# Side-chain preferences of a nanobody against an archaeal methyltransferase

A lone glutamate stands out in an otherwise largely hydrophobic site on methylated-DNA--protein-cysteine methyltransferase from Desulfurococcaceae. The site takes in the target's N-terminal strands, neighbouring helices and the end of its chain, and the binder is a 120-residue nanobody (VHH). All structures and changes in binding described here are computed predictions, not measurements.

Target sequence: MLVLEPNKGFLRKADKKELYEAIYILTMLIPIGKVTTYKSIAKVLGVHPRLVGIALKKNKKPIIIPCHRVISSDGSIRGYSVGGKNVKKKLLEIEGVRIIGEKVDPKYIIDISEQLIS

Starting nanobody sequence: QLQLQESGPGLVKPSETLSLTCTVSGGPVLHEYSLWSWIRQPPGKGLEWIGHIYYSGRTDYNPSLKNRVTISVDTSKNQFSLKLSSVTAADTAVYYCARILELFGKLDSRGQGTLVTVSS

Folding the sequences together gives this model.
Amino acid sequence: MLVLEPNKGFLRKADKKELYEAIYILTMLIPIGKVTTYKSIAKVLGVHPRLVGIALKKNKKPIIIPCHRVISSDGSIRGYSVGGKNVKKKLLEIEGVRIIGEKVDPKYIIDISEQLIS
Amino acid sequence: QLQLQESGPGLVKPSETLSLTCTVSGGPVLHEYSLWSWIRQPPGKGLEWIGHIYYSGRTDYNPSLKNRVTISVDTSKNQFSLKLSSVTAADTAVYYCARILELFGKLDSRGQGTLVTVSS
Repeated sequence: MLVLEPNKGFLRKADKKELYEAIYILTMLIPIGKVTTYKSIAKVLGVHPRLVGIALKKNKKPIIIPCHRVISSDGSIRGYSVGGKNVKKKLLEIEGVRIIGEKVDPKYIIDISEQLIS
Repeated sequence: QLQLQESGPGLVKPSETLSLTCTVSGGPVLHEYSLWSWIRQPPGKGLEWIGHIYYSGRTDYNPSLKNRVTISVDTSKNQFSLKLSSVTAADTAVYYCARILELFGKLDSRGQGTLVTVSS
């Protein structure tokens, strides 16, 4: 991922901290009542979905950065660092996301790129 | 999908103005998060940001070039342009038009590039 260096007038390869922050920014764009996928975020940044999962697991601000709104591409709810899978499911249900068994109803799954450059 | 294509003269005489146009096609209507940008790569050097323009017409320029740079947009033609005045041999480079995503400064898309040589 190439980024503009602020105030220096050149482009360079993003470092790991900048990649994590970009993942957090994209996660913050997910509206209440919607979810996106690790793959959708990874596609915007040109990174592997596993890096997205690692970054979200390390999220220290879960109130501000809503990592519970990120799910697997198949609609499955995986782990959640704050109280596990059951807490993640309950948070999504409170936000109005429909869950059938262990899978989010596809109508609630968005492509995060549509928040940027539909 | 979004496509960007540079056009303009490949040879410019010293002290004259380098003028390039970028034609944008194949993409969705862009939001306020897009920075329509010019970047360049001199031989053997890294990518240098020249400047960018918002769809609204606001501009930001590299401070090292700002007195010589003008970037403008023509929305009716879906184009944006670069003018770089008073060129020297140091301005010889491959020039790219690009979209940079404002939120995290990511180079999202660029053209194939066009070599501009400054030579008498």

Numbering is sequential along each chain and follows no antibody scheme. In the starting design, the binder's CDR3 forms backbone hydrogen bonds with target Leu2 and Leu4 and sets its Phe104 against the helices. The framework meets target Leu4, Gly9 and Leu11, while CDR1 lies along target Leu116, Ile117 and Ser118.

## 1. L30P

The first design carries L30P, replacing a CDR1 leucine that has no lasting contact with the target. Predicted affinity is essentially unchanged, and the starting design is retained. Proline makes no steady contact either, and the loop appears to tolerate its restricted backbone.

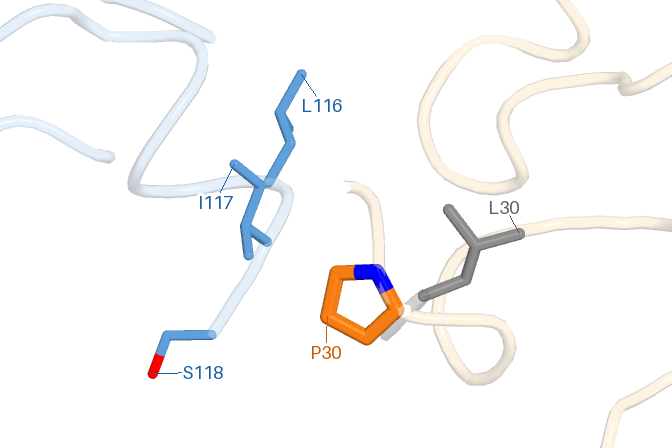
L30P near target Leu116, Ile117 and Ser118, with the old side chain in gray, the new one in orange and target residues in blue. Here and below, any dashes link polar atoms that lie close in one sampled model; the description keeps to bonds found in a majority of the models.

## 2. Y33N

Y33N replaces a CDR1 tyrosine that rests against target Leu116. The design is predicted to bind more tightly and becomes the best so far. The smaller, polar Asn33 only grazes Leu116, so added packing does not explain the gain. The bulky ring may simply have been an awkward fit.

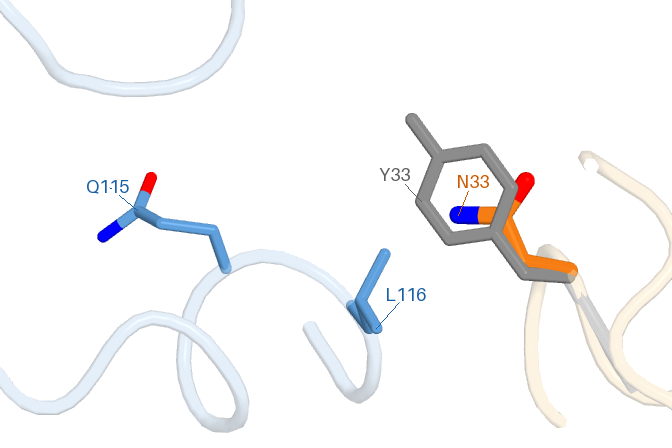
Y33N beside target Gln115 and Leu116.

## 3. L107R

L107R alters a CDR3 leucine that packs against target Leu2 and shares a backbone hydrogen bond with it. Predicted affinity decreases sharply, so leucine stays. The variant cannot be placed reliably on the target, leaving its contacts unknown. A long, charged side chain is plausibly a poor partner for this nonpolar stretch of strand.

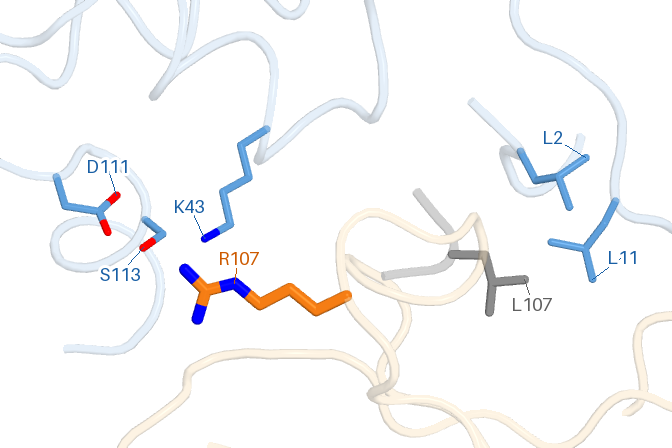
L107R laid onto the earlier design's pose, with target Leu2, Leu11, Lys43, Asp111 and Ser113.

## 4. S34F

S34F puts an aromatic ring in place of a CDR1 serine that makes no steady target contact. The design ranks far higher, and the mutation is carried forward alongside Y33N.

Phe34 packs against target Ile117, probably covering nonpolar surface that serine cannot. Elsewhere, binder His31 gains a hydrogen bond to the backbone of target Ser118, and binder Leu107 now reaches target Leu11, suggesting that the wider interface also settles.

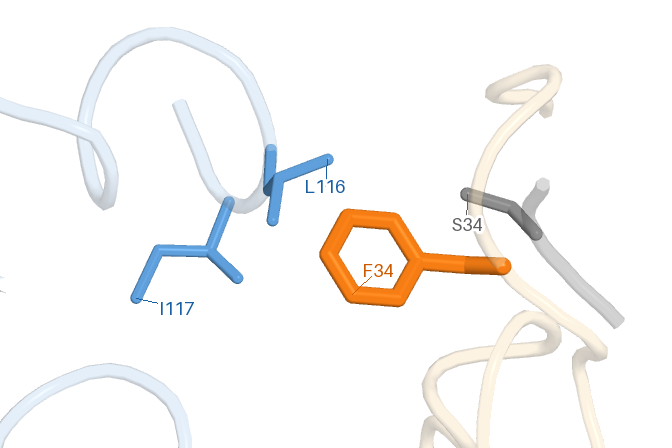
S34F with target Leu116 and Ile117.

## 5. N33Y+F104I

N33Y+F104I changes both CDR1 and CDR3. In the best design so far, Asn33 hydrogen-bonds to the backbone of target Leu116, and Phe104 lies against target Ala22, Ile25, Leu26 and Leu45. The variant is predicted to bind much more weakly and is set aside.

Tyr33 trades the hydrogen bond for packing on Leu116, while Ile104 keeps Ala22 and Ile25 but loses Leu26 and Leu45. New contacts of binder Phe34 with target Leu116 and binder Leu103 with target Leu29 do not compensate. Isoleucine may be too small to span the helical patch, but the return of tyrosine, disfavoured earlier, could also contribute.

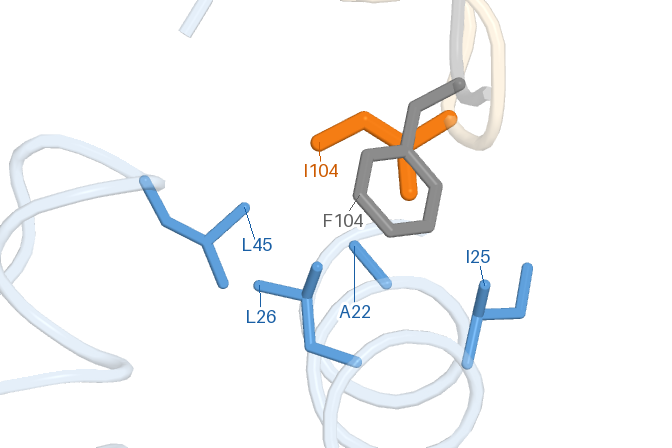
F104I among target Ala22, Ile25, Leu26 and Leu45.

## 6. L101G+L107F

L101G+L107F replaces two CDR3 leucines. Leu101 brushes target Val44, Leu116 and Ile117, whereas Leu107 bonds to the backbone of target Leu2 and packs against Leu2 and Leu11. The design ranks far lower, and neither mutation is kept. No dependable bound arrangement emerges. Glycine may loosen the loop and phenylalanine may crowd the strands, but their effects cannot be separated.

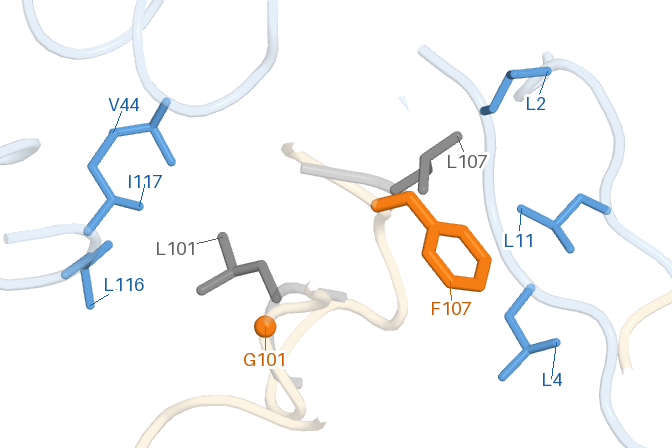
L101G+L107F laid onto the earlier design's pose, with target Leu2, Leu4, Leu11, Val44, Leu116 and Ile117.

## 7. K106Y+L107M

K106Y+L107M changes the same leucine, which sits against target Leu2 and Leu11, together with its neighbour. Binder Lys106 lies along target Met1 and Leu45 and hydrogen-bonds to the backbone of Val44. A large decrease in predicted affinity follows, and the pair is dropped.

The modelled complex is too uncertain to assign contacts. A rigid tyrosine may fail to reproduce lysine's flexible reach, and methionine lacks leucine's branched shape; either could be responsible.

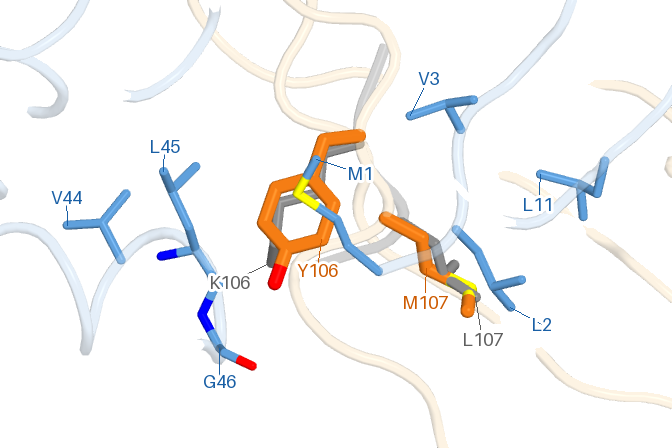
K106Y+L107M with target Met1, Leu2, Val3, Leu11, Val44, Leu45 and Gly46.

## 8. F34A

F34A removes the CDR1 ring that rests on target Ile117. The design is predicted to bind far more weakly, so Phe34 remains. Ala34 has no persistent contact, and binder Leu107 loses target Leu11, although binder His31 now meets target Ile117. Alanine thus resembles the original serine, supporting the inference that this position needs nonpolar bulk.

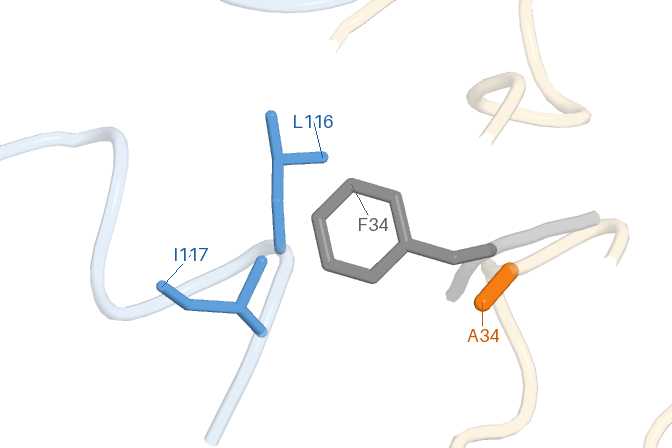
F34A beside target Leu116 and Ile117.

## 9. I100M

I100M lengthens a CDR3 side chain that only skims target Leu4. The design ranks lower and is not carried forward. Met100 does pack against Leu4, and binder His31 gains contact with target Ile117, so the contacts do not explain the loss. One possibility is that the stiffer, β-branched isoleucine better supports the loop.

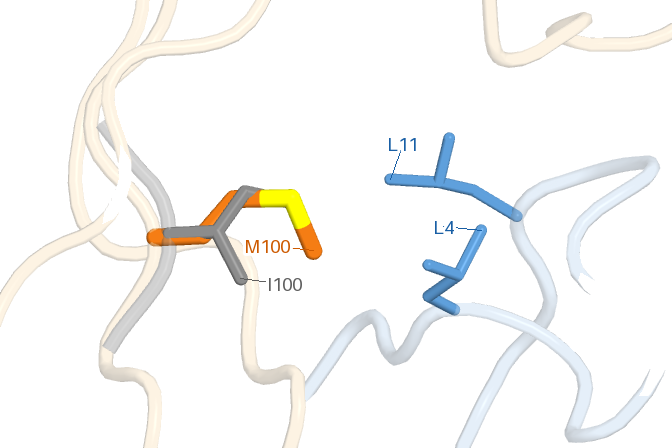
I100M with target Leu4 and Leu11.

## 10. F34L+I100L

F34L+I100L substitutes leucine for both the ring on target Ile117 and the isoleucine that grazes target Leu4. Predicted affinity decreases, leaving the best design so far in place.

Binder Leu34 still packs against Ile117, and Leu100 remains at the fringe of Leu4. Binder His31 gains contact with target Ile117 and a hydrogen bond to the backbone of Leu116. Leucine may cover Ile117 less fully than a ring does, though the change at position 100 could equally carry the cost.

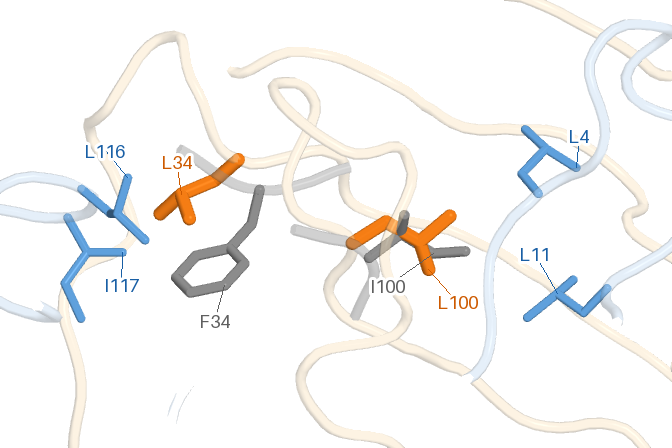
F34L+I100L with target Leu4, Leu11, Leu116 and Ile117.

## 11. R99Y

R99Y replaces an arginine at the base of CDR3 that now touches target Ile117 only lightly. The variant ranks far lower, and arginine is retained. Its position on the target is unresolved, and losing so marginal a contact hardly accounts for the result. Arg99 may instead help to organise the binder's own loops.

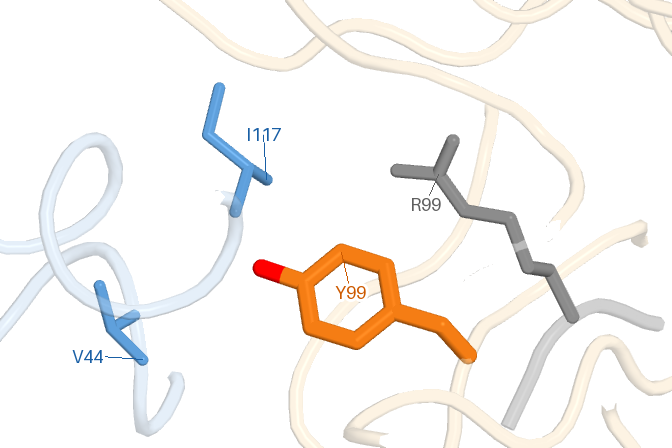
R99Y near target Val44 and Ile117.

## 12. H31F+K106R

H31F+K106R alters two binder residues that hydrogen-bond to the target's backbone: His31 at Ser118, and Lys106 at Val44. The lysine also packs against target Met1 and Leu45. The design is predicted to bind much more weakly and is discarded.

Phe31 lies against target Ile117 and Ser118 without the hydrogen bond. Arg106 bonds to the backbones of Val44 and Leu45 and still packs against Leu45, but loses Met1. The lost polar contact in CDR1 or the altered fit in CDR3 may be at fault; neither mutation is tested alone.

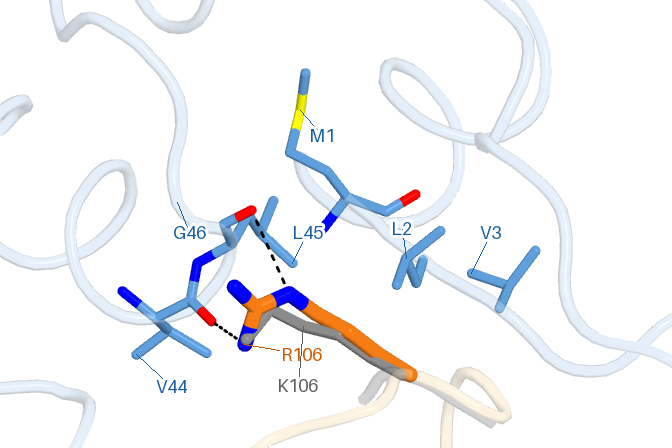
K106R with target Met1, Leu2, Val3, Val44, Leu45 and Gly46.

## 13. F34Y

F34Y adds a hydroxyl to the ring lying on target Ile117. Predicted affinity decreases, so phenylalanine is kept. Tyr34 leaves Ile117 and only brushes target Leu116, while binder His31 and Leu101 pick up Ile117 and Leu116, respectively. The hydroxyl probably sits poorly in this nonpolar setting and displaces the ring.

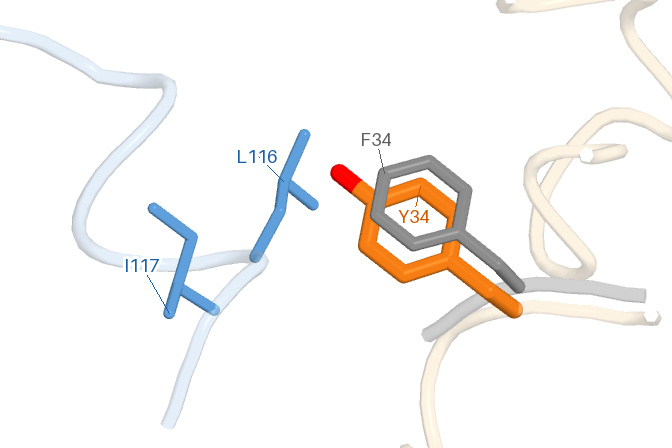
F34Y beside target Leu116 and Ile117.

## 14. E32R

E32R reverses the charge of a CDR1 residue that has no stable contact with the target. The design ranks about level with the best so far and is not adopted. Arg32 is likewise unengaged, which suggests that charge matters little here.

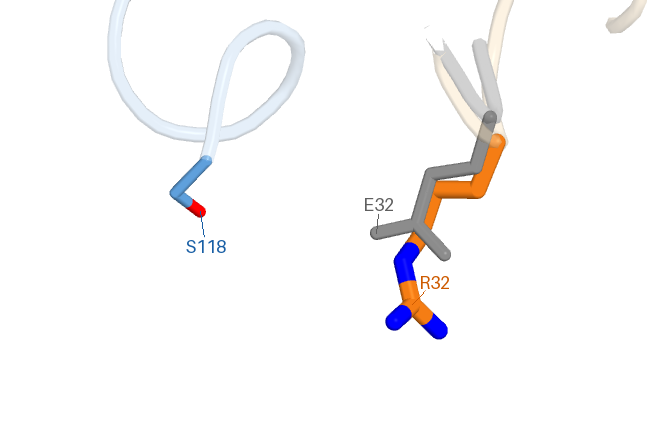
E32R near target Ser118.

## 15. W36S+G105R

W36S+G105R replaces a CDR1 tryptophan with no steady target contact and a CDR3 glycine whose backbone pairs with that of target Leu4. Predicted affinity increases, making this the best design so far.

Arg105 preserves the pairing, adds further hydrogen bonding to the Leu4 backbone, packs against that residue and forms a salt bridge with target Glu18, the site's lone glutamate. Ser36 makes no lasting contact. Arginine's nonpolar stem and charged tip offer a plausible explanation, but an indirect contribution from W36S cannot be excluded.

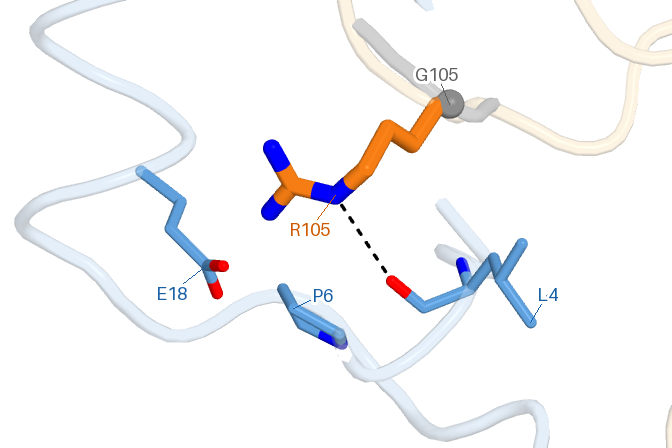
G105R with target Leu4, Pro6 and Glu18.

## 16. L107P

L107P replaces the leucine that pairs with the backbone of target Leu2 and packs against Leu2 and Leu11. The design ranks far lower and is rejected. Pro107 still meets both residues, and binder Leu101 gains contact with target Leu116, but the backbone hydrogen bond disappears. Proline has no amide hydrogen to donate, so disrupted strand pairing is the likely cause.

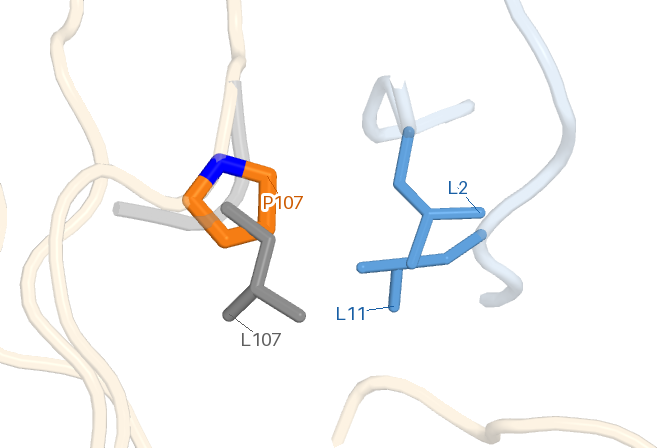
L107P against target Leu2 and Leu11.

## What the predictions favour

The best design overall is design 15, which carries Y33N+S34F+W36S+G105R. It ranks far higher than the starting design, and its interface is predicted with confidence.

Final nanobody sequence: QLQLQESGPGLVKPSETLSLTCTVSGGPVLHENFLSSWIRQPPGKGLEWIGHIYYSGRTDYNPSLKNRVTISVDTSKNQFSLKLSSVTAADTAVYYCARILELFRKLDSRGQGTLVTVSS

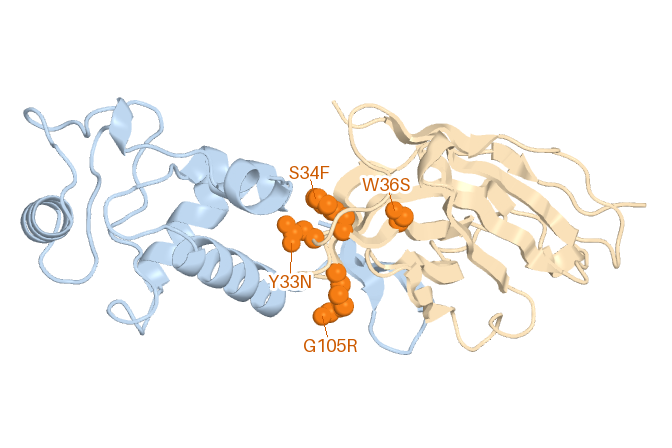
The final complex, with the target in pale blue, the binder in pale orange and side chains that differ from the start as orange spheres.

The predictions favour a binder that pairs its backbone with the target's strands and covers the nonpolar surface around them. Binder positions 105 and 107 pair with target Leu4 and Leu2, and framework Leu47 and Trp49 with target Leu11 and Gly9. Framework Ile39, Glu48 and Asn62 add support, although no framework position is varied here.

In CDR3, the preferred side chains are phenylalanine at 104 across the helical patch, arginine at 105 towards target Glu18 (tested only with serine at 36), and lysine at 106 beside target Met1, Val44 and Leu45. Each of these preferences rests on paired mutations. Single mutations support leucine at 107, isoleucine at 100 and arginine at 99. In CDR1, the predictions favour asparagine at 33 by the backbone of target Leu116 and phenylalanine at 34 on target Ile117, while positions 30 and 32 tolerate the changes tried.

They disfavour arginine or proline at 107, tyrosine at 99, methionine at 100, and small or hydroxyl-bearing residues at 34. Additional contact alone does not reliably raise predicted affinity: the favoured side chains suit the local surface while leaving the backbone pairing intact.